Reshaping a nanobody against a HicA family toxin

An arginine on one of the target's strands brought a long, positively charged side chain to a site that also held a leucine, a valine and, on a nearby helix, a tyrosine. The target was a bacterial HicA family toxin from a type II toxin-antitoxin system, and the binder was a 122-residue nanobody.

Target sequence: MSALRKLYERIKNNPNQVRFDELRKLLLRAGFKERQPGKGSSHYTYVKGGKLVTVPKHSKPVKAAYVKQVIKALEGELPDE

Starting nanobody: QVQLQESGGGLVQAGGSLRLSCAKSGRTSGTIAVGWFRQAPGKEREFVAAILWSDGYTNYADSVKGRFTILRDKGMNTAYLQMNSLEPEDTAVYYCAAIVLDRAAATEYTFWGQGTQVTVSS

Predicted complex (target, then binder):
Amino acid sequence: MSALRKLYERIKNNPNQVRFDELRKLLLRAGFKERQPGKGSSHYTYVKGGKLVTVPKHSKPVKAAYVKQVIKALEGELPDE
Amino acid sequence: QVQLQESGGGLVQAGGSLRLSCAKSGRTSGTIAVGWFRQAPGKEREFVAAILWSDGYTNYADSVKGRFTILRDKGMNTAYLQMNSLEPEDTAVYYCAAIVLDRAAATEYTFWGQGTQVTVSS
């Protein structure tokens, strides 16, 4: 199991205490394109094909609701091994 | 809630062009993205193109790259799909759809138009 797949499974199994950079790593490695936040927003947008997910960038862990949305967007987007 | 209405479909010869429109009305604030999808008879609905509403970033399915262009006019609350070099395989019902940010994170196209038929004859 690749390091990327291991990170995905760990976050899927425990979506608490997940940092922005961990989600960003998964999304970028899965081929999502990052877009900077709009004015006055902390939300980065990640786009691949018909999939889109937003993630706020903070020094604190990302709320589990966003983590779960990222995990859902990554379904089928990571190599099996 | 946002309402979407497609227009501009019709019958066109292979090699021809069409321009579809998707008018947004109702509660249009908070639009993150507008996308176009299509469904041919007996097939699953497939992604065609999307545009981020704020900065105009575009993304296309491989099958339409170089032939189709998605555009938006924020003032008119309208997205467009310019379809050039049409092929019979492009025949489908075309749907526009929107992702709208509400109080929760939005990652899904939850608002859909009724569709417009595009038929490309050889």

All structures and changes in binding described here were predicted by computation, and none was checked by measurement. Residues are numbered sequentially along each chain, not by an antibody scheme.

In the starting model, the nanobody's CDR2 loop lay on the target's strands. Its Asp55 formed a salt bridge with the arginine, Arg35, its Tyr57 rested on Lys33 and Arg35, and its Leu52 on Arg35, Thr45 and Val47. The target had a Leu52 of its own, covered by binder Ile32 from CDR1 and Ile99 from CDR3. Further along CDR3, Ala105, Thr107 and Glu108 met target Tyr66, Gln69 and Lys72, respectively. This design was the first incumbent, the best so far, on which each round's replacements were made.

In round 1, the E108L variant looked, by prediction, like neither a better nor a worse binder than the incumbent, which stayed. Binder Glu108 had formed a salt bridge with target Lys72, while leucine found no lasting partner. The bridge was probably worth little, as is common for charge pairs exposed to water.

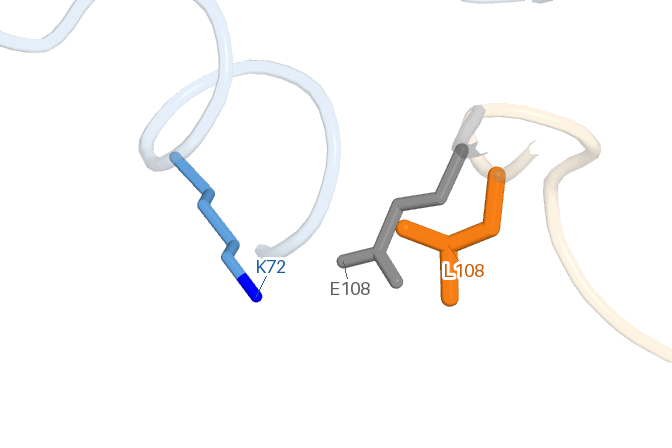
E108L beside target Lys72, with the old side chain in gray, the new one in orange and target residues in blue. The close-ups each come from a single predicted structure, whose polar contacts are dashed; the discussion ignores those that don't recur across predictions.

Round 2 combined A106V, E108D and Y109E, and the calculation suggested far poorer binding. Binder Ala106 and Tyr109 had only grazed target Thr54 and Gly50, and Glu108 had paired with Lys72. The variant could not be placed reliably, so the added bulk, the shortened acid and the new charge all remained suspects.

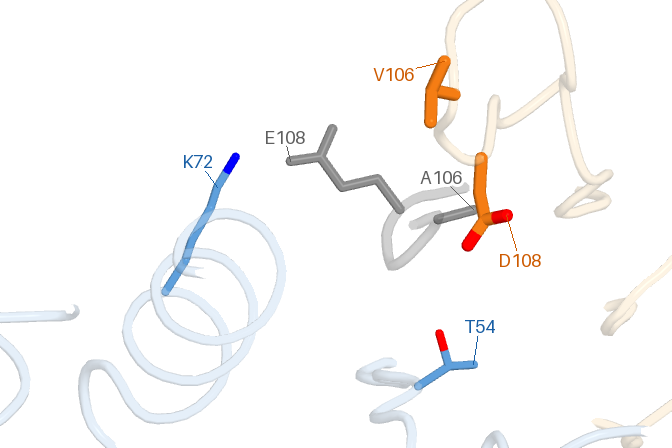
E108D and A106V with target Thr54 and Lys72, the variant laid onto the incumbent's pose.

Round 3 tried L52I, Y57Q and I99F, which performed worse than the incumbent in the model. All three original side chains had lain against the target's strands, and no dependable arrangement emerged without them. Losing the ring at binder position 57 may have mattered, since a flat ring suits the long stems of target Lys33 and Arg35, but the replacements could not be separated.

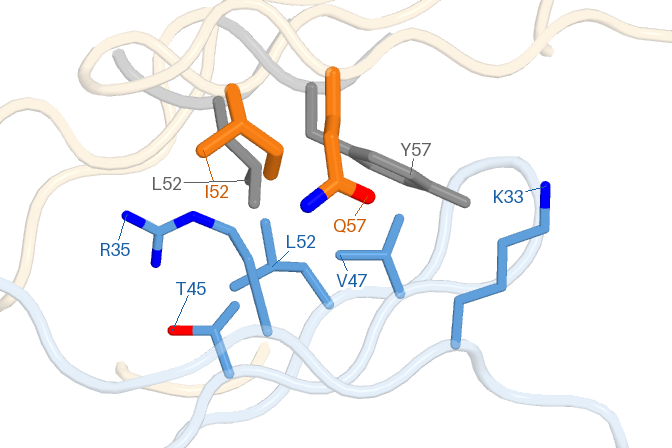
L52I and Y57Q with target Lys33, Arg35, Thr45, Val47 and Leu52.

In round 4, the variant with D55G and Y57R looked like a worse predicted binder. It gave up the salt bridge to target Arg35 and put a positive charge where tyrosine had covered Lys33 and Arg35. Repulsion was a plausible cause, though the new binding position was too uncertain to show it.

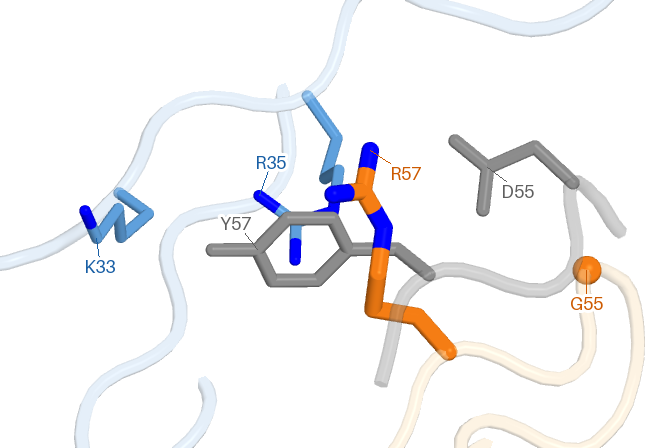
Y57R and D55G with target Lys33 and Arg35.

For I32V, in round 5, the calculation suggested essentially unchanged binding, and the incumbent kept isoleucine. Valine still rested on target Leu52. It is one carbon smaller but similarly branched and nonpolar, which apparently sufficed for this patch.

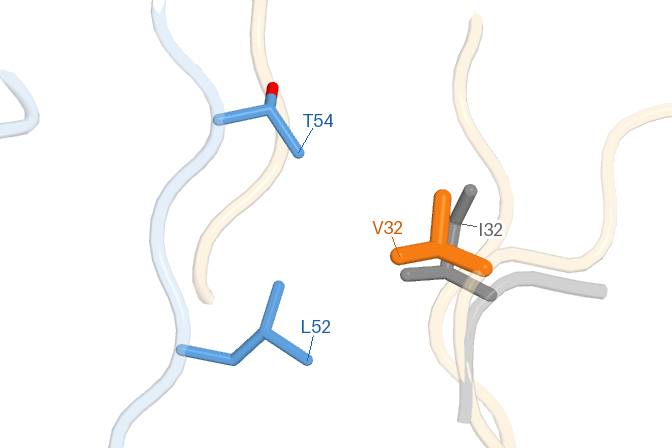
I32V with target Leu52 and Thr54.

Round 6 brought A33V, which was predicted to perform worse than the incumbent. Binder Ala33, in CDR1, had just brushed target Leu52, and with valine the complex had no well-defined arrangement. Two extra methyl groups may have crowded the interface or disturbed the nanobody's own loops.

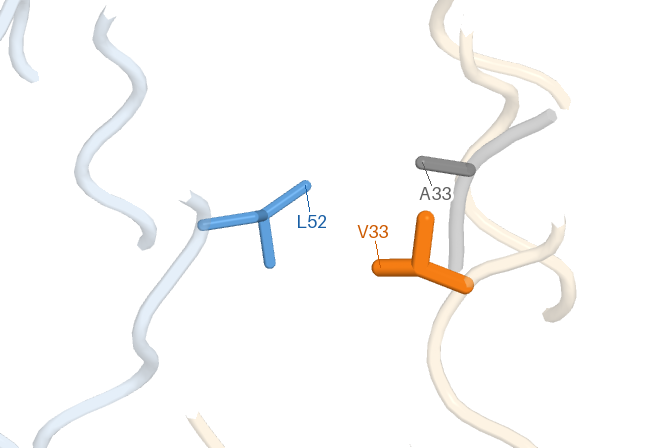
A33V beside target Leu52.

In round 7, the variant carrying L52M, A105S and Y109R looked weaker in the prediction. Binder Leu52 had sat on the target's strands and Ala105 against Tyr66, while Tyr109 had hardly reached Gly50. With no trustworthy placement for the variant, the contacts could not explain the decline.

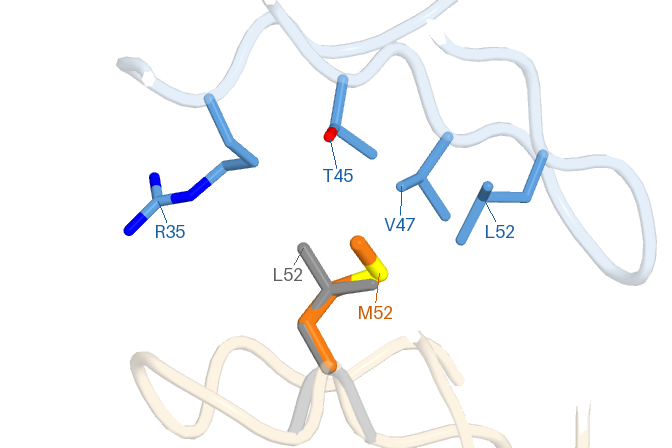
L52M with target Arg35, Thr45, Val47 and Leu52, the variant laid onto the incumbent's pose.

Round 8 tested L52N alone, and the calculation suggested poorer binding. Asparagine is close to leucine in size but polar, and it left the binder's placement uncertain. The surface formed by target Thr45, Val47 and the stem of Arg35 probably offered an amide too little in return for shedding its water.

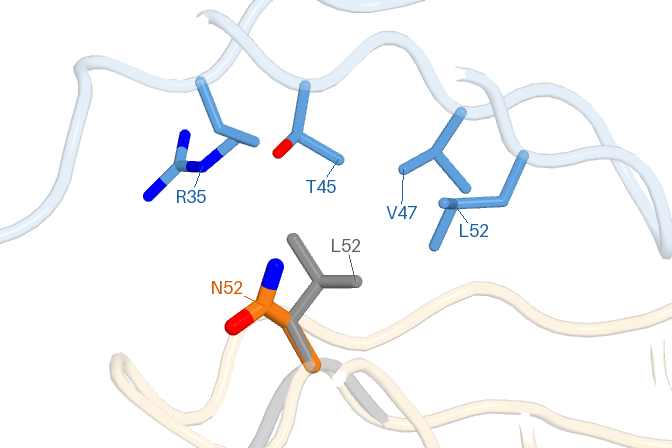
L52N with target Arg35, Thr45, Val47 and Leu52, the variant laid onto the incumbent's pose.

Round 9 paired A105Y with Y109F, and the modelled variant performed on par with the incumbent, which remained the starting design. Binder Tyr105 leaned on target Ala65 where alanine had met Tyr66, and Phe109 lost the faint touch on Gly50. A large ring thus seemed to be accommodated at position 105 without any net benefit.

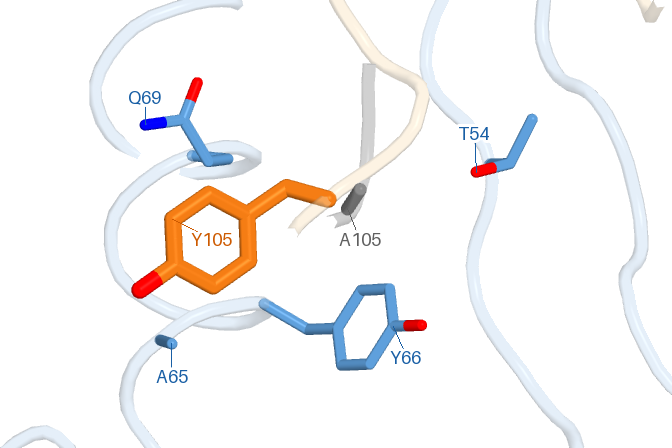
A105Y with target Thr54, Ala65, Tyr66 and Gln69.

In round 10, the variant with R103P, A105R and E108L looked like a better predicted binder, and it became the incumbent. Binder Pro103 lightly touched target Tyr66, where arginine had made no stable contact, and Arg105 only skimmed Ala65. Leu108 gave up the Lys72 bridge and settled on target Leu52 and Val53. The unchanged binder Ala106 now lay against Tyr66 and hydrogen-bonded through its backbone to Gln69, while binder Leu52 slipped off Val47.

E108L alone had gained nothing in round 1, so its new seat evidently depended on one or both companions. Proline restricts the backbone and may have helped reshape CDR3, but that was not tested separately.

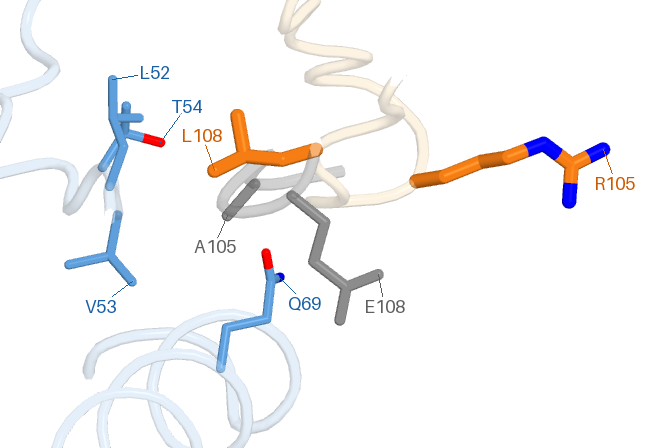
E108L and A105R with target Leu52, Val53, Thr54 and Gln69, the old binder laid onto the new pose.

Round 11 introduced D55G, L101F and A106G, for which the calculation suggested far poorer binding. The nanobody sat differently on the target. Its Gly55 had no partner in place of Arg35, and its Phe101 met Ala65 where leucine had met His43. Gly106 only grazed Ala65 and Lys68, having lost Tyr66 and the hydrogen bond to Gln69. Several anchors went at once, so none could take the blame alone.

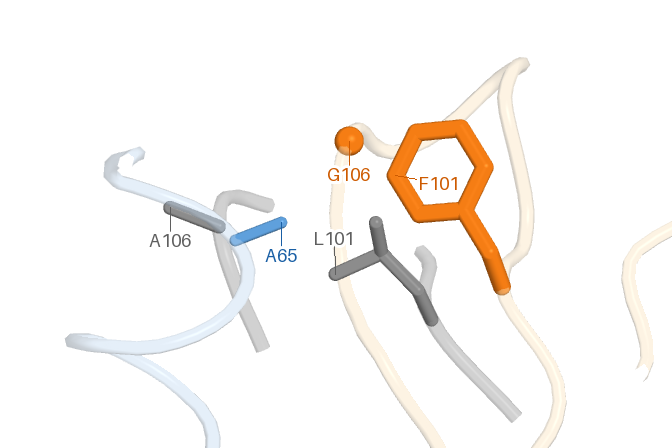
A106G and L101F with target Ala65, the old binder laid onto the new pose.

In round 12, S54H was predicted to perform better than the incumbent and was carried forward. Binder Ser54 had scarcely reached Gly38 in a target loop, whereas histidine lay against it. Glycine leaves the backbone exposed, and a flat ring probably covered that surface better than a short serine could.

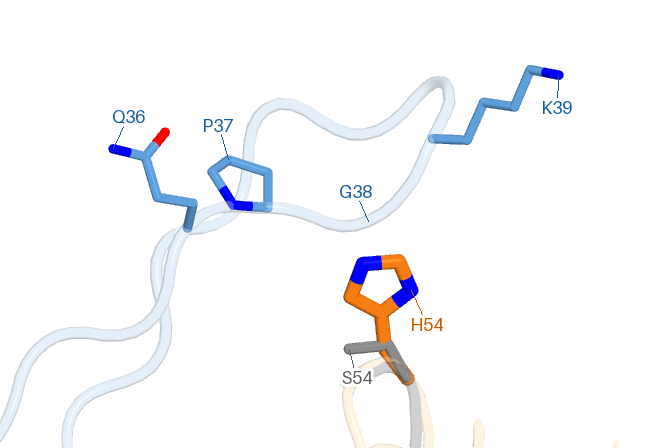
S54H with target Gln36, Pro37, Gly38 and Lys39.

In round 13, the variant with I32H and D55G looked like a far worse binder in the model, with no reliable placement. Binder Ile32 had by then been resting on both Leu52 and Thr54 of the target. A polar ring may have suited that patch badly, but the Arg35 salt bridge was removed too.

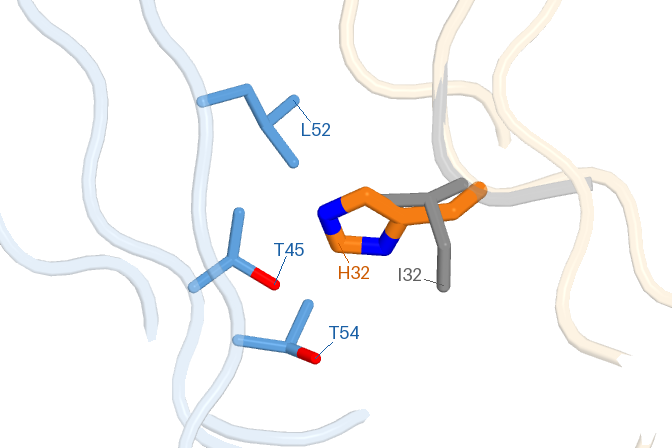
I32H with target Thr45, Leu52 and Thr54, the variant laid onto the incumbent's pose.

For A106V on its own, in round 14, the calculation suggested poorer binding. Binder Val106 kept the contact with target Tyr66 and the backbone hydrogen bond to Gln69, and even added Ala65. The contacts therefore did not explain the loss, though a branched side chain may have strained the loop.

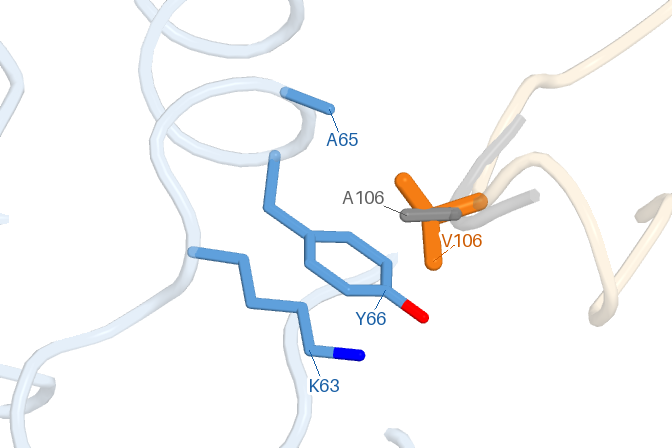
A106V with target Lys63, Ala65 and Tyr66.

Round 15 combined I32T, Y57N and L108F, which performed far worse than the incumbent in the prediction. The nanobody shifted, and its Thr32 lost hold of target Leu52 and Thr54. Asn57 left Lys33, Arg35 and Val47 for Gly38 and Ser41, hydrogen-bonding to the Gly38 backbone. Phe108 moved from target Leu52 and Val53 to Ala65, Tyr66 and Gln69. These new contacts apparently could not make up for the nonpolar cover lost from the strands.

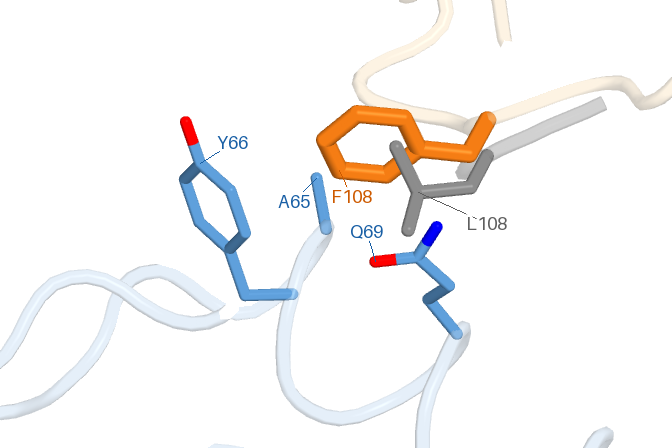
L108F with target Ala65, Tyr66 and Gln69, the old binder laid onto the new pose.

In round 16, the variant with L52V and T107Q looked like a better predicted binder and took over as incumbent. Binder Leu52 had been lying on target Arg35, Thr45 and Val47, yet valine only brushed Arg35 and Val47. Gln107 touched target Gln69 as faintly as threonine had by this stage. The contacts did not account for the gain, and neither replacement was tested alone.

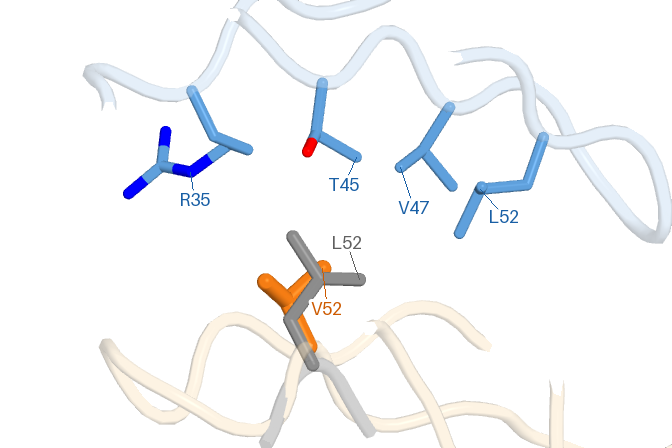
L52V with target Arg35, Thr45, Val47 and Leu52.

That variant was the best design overall. It carried L52V, S54H, R103P, A105R, T107Q and E108L, and was predicted to bind far better than the start, with a confidently modelled interface.

Final nanobody: QVQLQESGGGLVQAGGSLRLSCAKSGRTSGTIAVGWFRQAPGKEREFVAAIVWHDGYTNYADSVKGRFTILRDKGMNTAYLQMNSLEPEDTAVYYCAAIVLDPARAQLYTFWGQGTQVTVSS

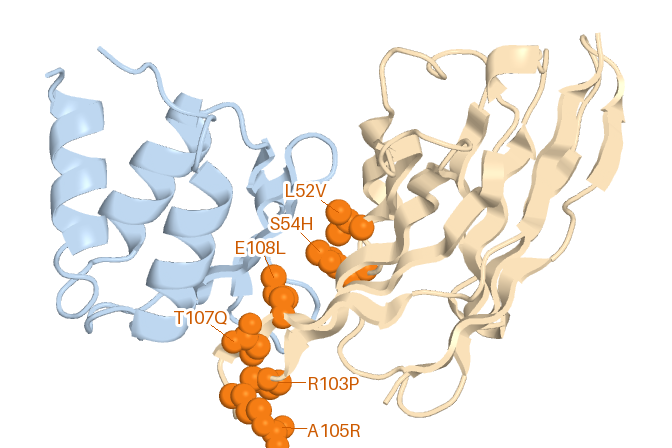
The whole final complex, with the target in pale blue, the binder in pale orange and side chains that differ from the start as orange spheres.

The predictions favored nonpolar cover for the target's Leu52 and its neighbours Thr45, Val53 and Thr54, supplied by binder Ile32, Ile99 and Leu108. Valine also served at position 32, and leucine reached this patch from position 108 only with other changes in CDR3. Around target Arg35, they favored Asp55 for the charge and Tyr57 for the stems of Arg35 and Lys33. Every variant lacking either did worse, though always with other replacements present.

At the edges, the models favored a ring at binder position 54, where histidine ended up against target Pro37 and Gly38 and hydrogen-bonded to the Gln36 backbone. They favored a small Ala106 against target Tyr66, with the backbones of binder residues 106 and 108 bonding to Gln69. Binder Leu101 on target His43, Phe47 on Gly49 and Gly50, and Asn59 bonded to the Gly49 backbone completed the interface, while the bridge to Lys72 appeared dispensable.

The clearest things to avoid, by these predictions, were valine in place of binder Ala33 or Ala106, and polar asparagine at binder position 52, where leucine or valine had served. Less certainly, the models also argued against polar side chains over the target's Leu52 and a positive charge facing its Lys33 and Arg35.